# A minibinder against the strand edge of an M28 peptidase domain

A cysteine lies on an accessible strand of the target, a peptidase M28 domain-containing protein from Strongyloidea, offering its backbone to a partner strand. Hydrophobic helices and an acidic loop lie nearby. Structures and outcomes alike are computed here, with no assay behind them.

Target sequence: MSFWFILLFSILETQGQIADIDRLEHDLSKFLSMPRHNSSQKSWTRMGIRHAFDAVGLQTISHTFIPDEGDEIGVNLLSIQRGPHYDTSDDKVVVVCANYDTEENSPGVDDNGSGVAAVLETARAMATLDRLYQRNNTIIYAFFDMKHQVCSFFMRFRLVG

Starting binder, 63 residues: MKVKKIIRVHGYPVVIIYESPDIVIIEFDIDEKINPISVEELANVVDEVLDFMLKVDDPDYKS

Co-folded model of the target and the binder:
């Protein structure tokens, strides 16, 4: 366990953990426990994600793509927390991501509202850490449409954008 | 070839992909048919990911 993780743990007064249970419950109940399948439902979810990033001072970028199958345009969300080596050959990038879409009529709490909530809370903790610690890596938070497994998702989304 | 690692915290998988020496991907992948997770368990998963992210931030880190 790193020194900075322990220090952050002690400072944030999180009752033995950094992630806040109440914030996780709030996100889940507000926009991550109902279907996120059609365009209107997904737009509502993206608004919730965007609002959470606004609160930590990070902009959210939309990337559209056309899926291999299906009729609707896919929309991913990305937010970049730049490190000091951003956009240079010395940069190391950490991507923290989750799919946000659901099957039709699924409330999607476990699949994958919980994953989205986890990414949001990670972003909040890392934004707090930036006040205390000079981070080296660039972090990209990504929320994927279309229930895709991870392979080279980052490269594919960059090509669409 | 990319290296894939699964970290399980109370049975909850987090997929780690070493895409290249300069790119690490951390995916929260809940749809792998694990039992429902409580928000307390989810908070523990986030803490483990945060610890990993801070370890990886060390320039000398090796996967």
């Amino acid at each position: 366990m790193s020194f900075w993780f322990i220090l952050l743990f002690s400072i944030l007064e999180t009752q033995g953990q950094i992630a806040d249970i109440d914030r996780l419950e709030h996100d889940l109940s507000k926009f991550l426990s109902m279907p996120r399948h059609n365009s209107s439902q997904k737009s509502w979810t993206r608004m919730g994600i965007r609002h959470a990033f606004d609160a930590v001072g990070l902009q959210t970028i939309s990337h559209t793509f056309i899926p291999d199958e299906g009729d609707e345009i896919g929309v991913n969300l990305l937010s970049i927390q730049r490190g000091p080596h951003y956009d240079t050959s010395d940069d190391k990038v950490v991507v923290v991501c989750a799919n946000y879409d659901t099957e039709e009529n699924s409330p999607g709490v476990d699949d994958n509202g919980s994953g989205v909530a986890a990414v949001l809370e990670t972003a909040r903790a890392m934004a707090t850490l930036d006040r205390l610690y000079q981070r080296n890596n660039t972090i990209i938070y990504a929320f994927f449409d279309m229930k895709h497994q991870v392979c080279s998702f980052f490269m594919r989304f960059r090509l669409v954008g | 070839m990319k290296v894939k690692k699964i970290i399980r915290v109370h049975g909850y998988p987090v997929v780690i992909i070493y895409e290249s020496p300069d790119i690490v991907i951390i995916e929260f992948d809940i749809d792998e048919k694990i039992n429902p997770i409580s928000v307390e368990e989810l908070a523990n998963v986030v803490d483990e990911v945060l610890d990993f992210m801070l370890k990886v931030d060390d320039p000398d880190y090796k996967s």

That cysteine is target C97. The binder's third strand pairs with the backbone of target V93, V95 and C97, and its helix covers the neighboring helices. Each step mutates the incumbent, the best design so far. Mutated residues always belong to the binder, and the partners they touch belong to the target.

## The paired strand and the loop after it

Step 1 makes I26V, I30V and D57V. I26 rests on target V94, I30 bonds to N112 and touches S114, and D57 hydrogen-bonds to Y133, N136 and N137. Predicted binding is unchanged, tentatively, so the starting design stays. V26 keeps the strand pairing, V30 lies against D111 and N112, and V57 merely touches N137. New bonds from binder Y12 to S114 and G115 may offset the losses.

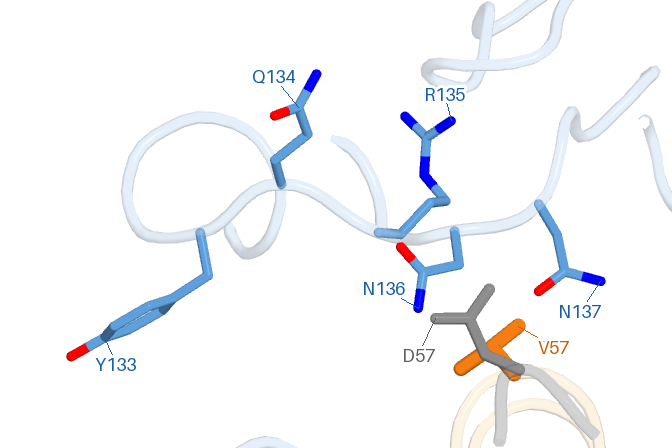
D57V beside target Y133 to N137, with the old side chain gray, the new one orange and target residues blue. In every panel, a dashed line is a polar contact in that particular model; only those that persist from model to model count as bonds in the text.

Step 2 brings E19R and I37Q. E19 grazes target C151, and the I37 backbone bonds to D110. Once they are made, the predicted interaction is strengthened, and both carry forward. Their own contacts explain little: R19 sits near the like-charged K92, and Q37 only brushes D110. The benefit may be indirect, since binder E32 now settles against D110 and D111.

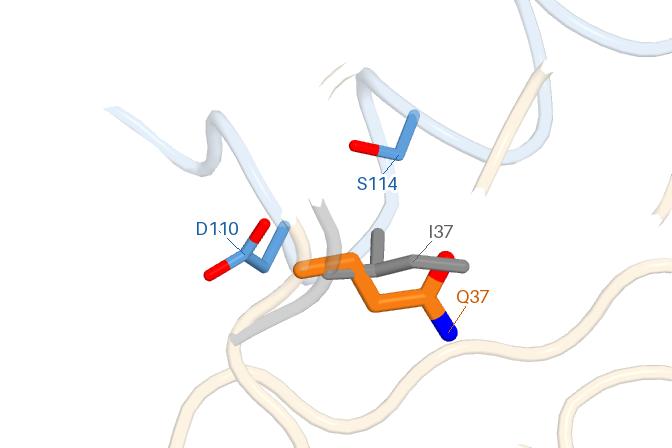
I37Q near target D110 and S114.

Step 3 combines D29N, Q37N and E40L. D29 forms a salt bridge with target K147 but lies near the acidic D111, Q37 skims D110, and E40 rests on I21. The computed effect is neutral for binding, and the incumbent stays. N29 gives up both an attraction and a repulsion, which may cancel. N37 has no lasting partner, and L40 still covers I21.

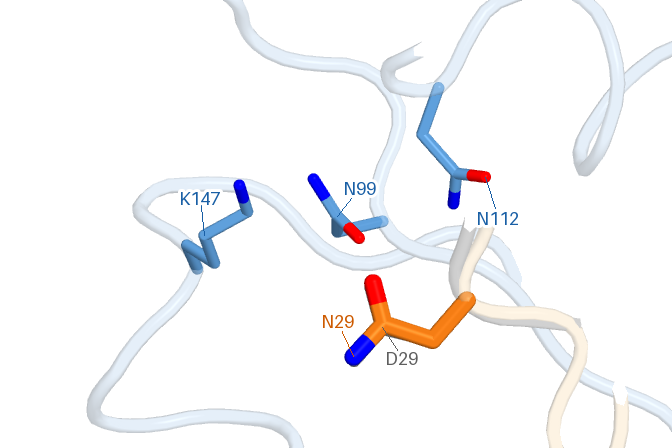
D29N among target N99, N112 and K147.

Step 4 tries I23M and E27F. I23 lies across target V93, V95 and F154, and E27 against C97. This binder is predicted to match the incumbent and is set aside. M23 lets go of V93, while F27 spreads over C97, A98, N99 and V150. Covering more surface does not automatically pay.

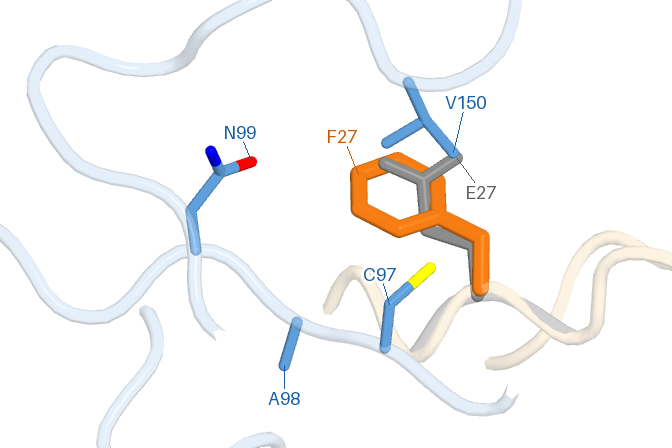
E27F beside target C97, A98, N99 and V150.

## The helix end and the acidic loop

Step 5 introduces D22E, M53W and D57R. D22 pairs with the target V93 backbone, M53 nestles among V96, T122, M126 and I139, and D57 bonds to N136 and N137. The mutations compromise predicted affinity and are dropped. E22 keeps its pairing, but W53 shifts toward V94, R135 and N137, and R57 only grazes Y133. Binder L50 and L54 also lose contacts, suggesting that the bulkier residues unseat the helix.

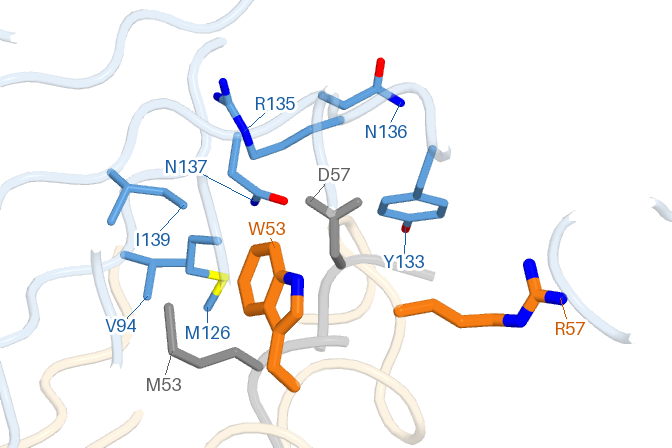
M53W and D57R near target V94, M126, Y133, R135, N137 and I139.

Step 6 makes I30T, E40F and D57N. I30 touches target D110 and S114 and bonds through its backbone to N112, E40 meets I21, and D57 holds N136 and N137. Predicted binding falls sharply, so none is kept. F40 and N57 retain much of the old contact, but T30 only skims the acidic loop, and binder E32 loses D110 and D111. A loosened loop is a plausible cause, though no mutation is isolated.

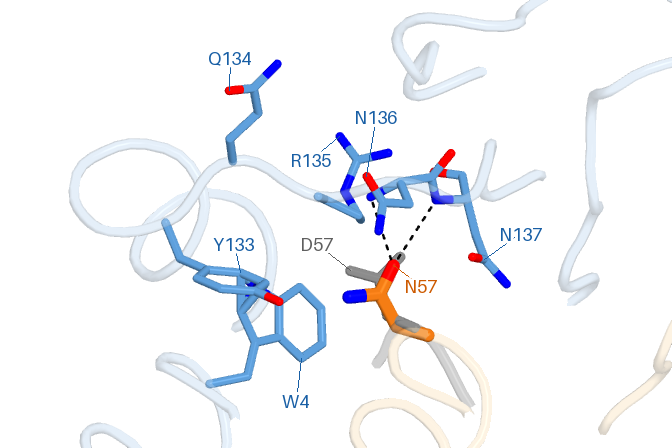
D57N beside target W4 and Y133 to N137.

Step 7 pairs R19E with D22S. R19 is near target K92, and D22 bonds to the V93 backbone. With these in place, the modelled interaction is undermined, and the incumbent stands. E19 touches F154 and S22 keeps the pairing, so nothing local looks harmful. However, binder I30 leaves S114 and E32 leaves D110 and D111, again pointing tentatively to the loop.

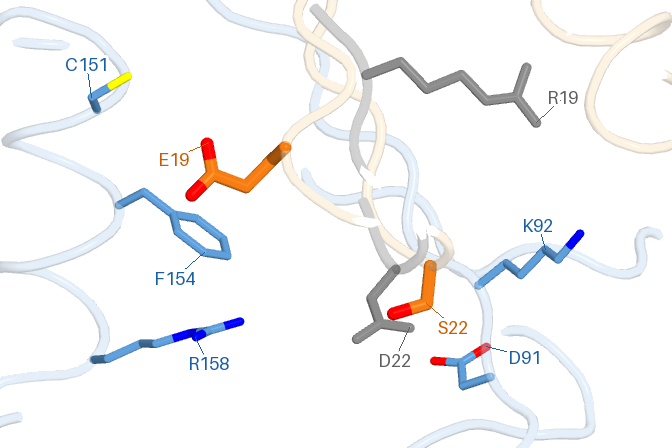
D22S and R19E near target D91, K92, C151, F154 and R158.

Step 8 combines I23M, Q37I and D51S. I23 covers target V93, V95 and F154, while Q37 and D51 only brush D110 and F5, respectively. The computed effect is favorable for binding, and this design becomes the incumbent. M23 keeps V95 and F154, I37 has no stable partner, and S51 grazes L8. The likelier gain is elsewhere: binder E32 now hydrogen-bonds to the D110 backbone and to S114, and binder K33 leans on D110. No single mutation can claim it.

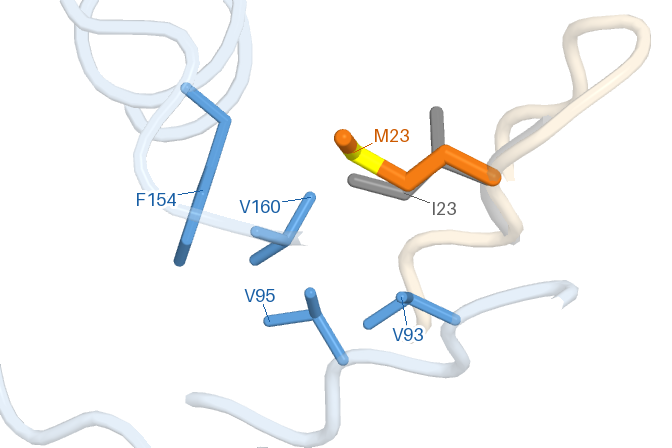
I23M against target V93, V95, F154 and V160.

## Strand side chains and the helix face

Step 9 tries D22S, V24S and E27F. D22 and V24 pair with the target strand, and E27 touches C97 and V150. This binder is expected to match the incumbent, which stays. Both serines preserve the pairing, probably because it uses backbone atoms, and F27 again reaches A98 and N99 without evident benefit.

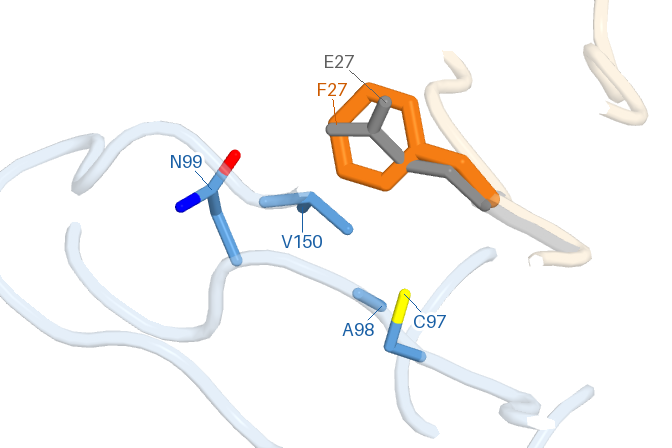
E27F over target C97, A98, N99 and V150.

Step 10 brings E27F, V39I and V56A. E27 lies on target C97 and V150, V39 sits against I21, L24 and E25, and V56 grazes V94 and N137. The mutations spare predicted affinity but are not adopted. F27 spreads as before, I39 keeps the same partners, and the A56 backbone bonds to N137. The patch beneath position 39 apparently accepts an extra carbon.

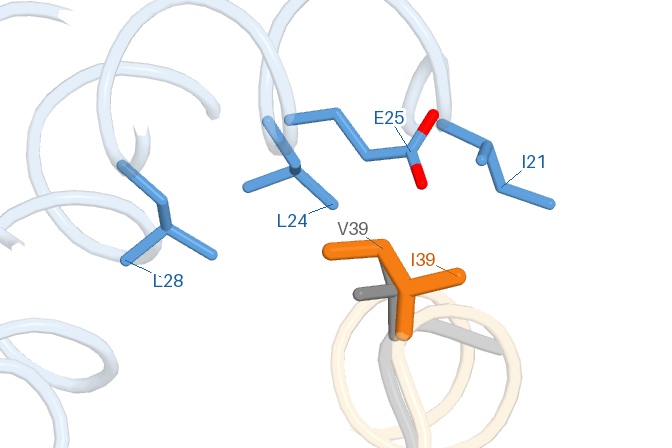
V39I facing target I21, L24, E25 and L28.

Step 11 makes D22E, S51D and L54A. D22 pairs with target V93, S51 skims L8, and L54 covers W4, L8 and L129. Modelled binding is unchanged, tentatively, and the incumbent remains. E22 still pairs, D51 brushes F5 and L8, and A54 keeps only W4. Losing so much hydrophobic contact at no clear cost suggests that this patch is peripheral.

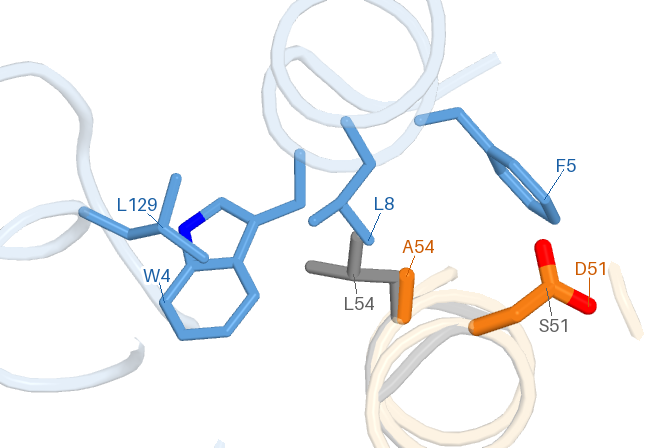
L54A and S51D beside target W4, F5, L8 and L129.

Step 12 introduces E27H, D47E and D57L. E27 touches target C97 and V150, D47 bonds to the backbone of I18 and A19, and D57 to that of N136 and N137. Afterward the predicted interaction is preserved, and nothing carries forward. H27 bonds to N99, E47 trades its bonds for contact with F9 and I18, and L57 reaches N137 and I139 while its backbone bonds to Y133. The new contacts may compensate for the old.

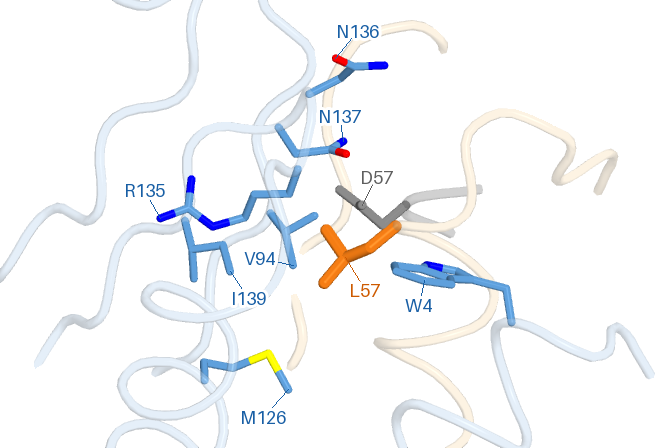
D57L near target M126, R135, N136, N137 and I139.

## Both faces of the strand pair

Step 13 combines D22I, I25E and D47S. D22 pairs with target V93, I25 fills a patch formed by V95, V150 and F154, and D47 bonds to I18 and A19. The computed effect is unfavorable for binding, so the set is discarded. I22 still pairs, but E25 touches only V95 and C97, S47 touches only Q17, and binder I30 loses N112 and S114. A charge in a hydrophobic patch is a likely liability, though the other losses may contribute.

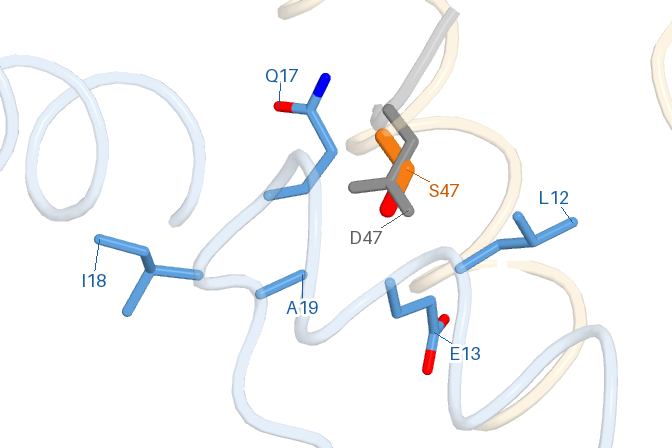
D47S beside target L12, E13, Q17, I18 and A19.

Step 14 tries I26W, E32Y and P59D. I26 pairs with target V95 and C97 and rests on V96, E32 bonds to D110 and S114, and P59 grazes N136. This binder is predicted to underperform the incumbent and is dropped. W26 keeps the same contacts, and D59 finds no steady partner. Y32 adds V109 and keeps S114 but loses the D110 backbone bond. That loss, or crowding by tryptophan, may be responsible.

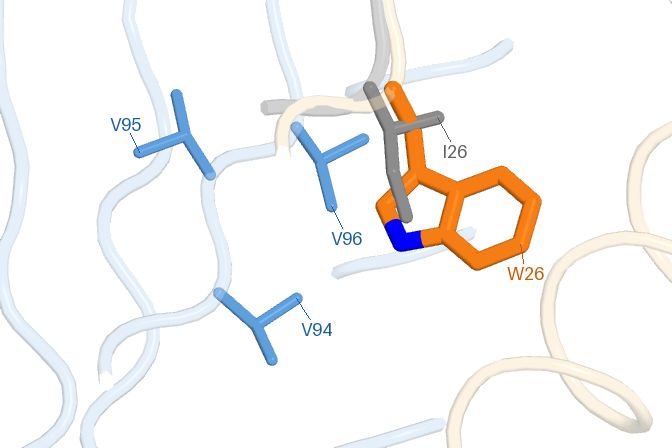
I26W against target V94, V95 and V96.

Step 15 makes R19H, I25M and D58Q. R19 neighbors target K92, I25 covers V95, V150 and F154, and D58 bonds to S2. The mutations leave expected affinity about level, and the incumbent stays. H19 has no regular partner, Q58 touches F5, and M25 lies on V95, C97 and C151. Methionine, unlike glutamate, remains hydrophobic, which may explain why it is tolerated.

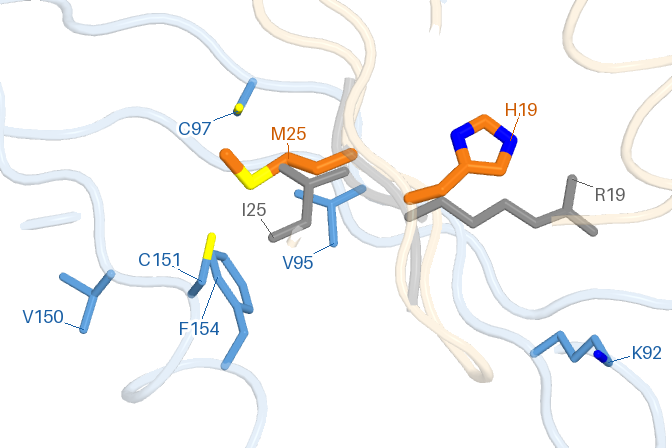
I25M and R19H near target K92, V95, C97, V150, C151 and F154.

Step 16 brings D22Y, D29Q and V56L. D22 pairs with target V93, D29 lies near the like-charged D111, and V56 skims V94 and N137. Predicted binding is unchanged, tentatively, so none is retained. Y22 exchanges its pairing for a bond to R158, Q29 brushes N99 and N112, and L56 touches V94 and bonds through its backbone to N137. These positions seem permissive.

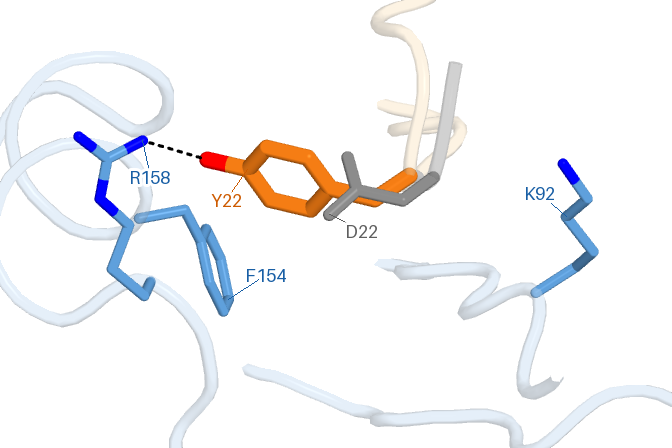
D22Y near target K92, F154 and R158.

## What the whole site asks of a binder

The best design comes from step 8 and is predicted to bind far better than the start, with a confidently modelled interface. It carries E19R, I23M and D51S, and position 37 is back to isoleucine.

Final sequence: MKVKKIIRVHGYPVVIIYRSPDMVIIEFDIDEKINPISVEELANVVDEVLSFMLKVDDPDYKS

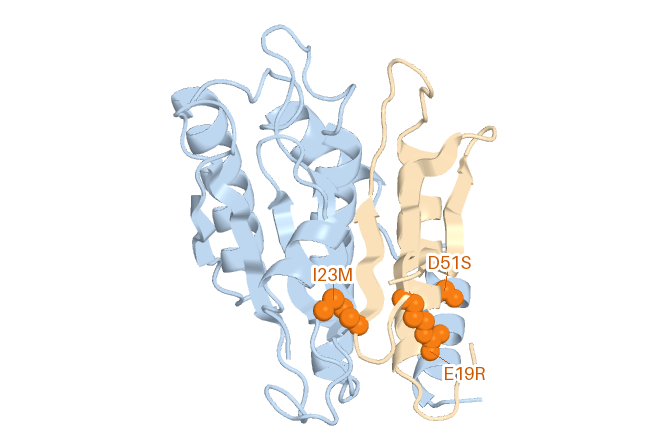
The final complex, with the target pale blue, the binder pale orange and side chains that differ from the start as orange spheres.

The predictions favor a strand whose backbone pairs with target V93, V95 and C97, with hydrophobic side chains at binder positions 23, 25 and 26. Positions 22 and 27 accept varied chemistry. Binder F28 sits among target V96, G115, A118 and V119, and binder L42, V46 and L50 line the helical contact, though none of these was varied.

They also favor a loop held against target D110, N112 and S114, with isoleucine or valine at binder position 30 and glutamate at 32. Both improvements coincide with new E32 contacts, gained through mutations elsewhere.

The substitutions to be wary of are a charge at 25, threonine at 30, tyrosine at 32, arginine at 57, and tryptophan at 26 or 53, where methionine fits well. Each appears only alongside other mutations, so each is a suspect rather than a proven cause.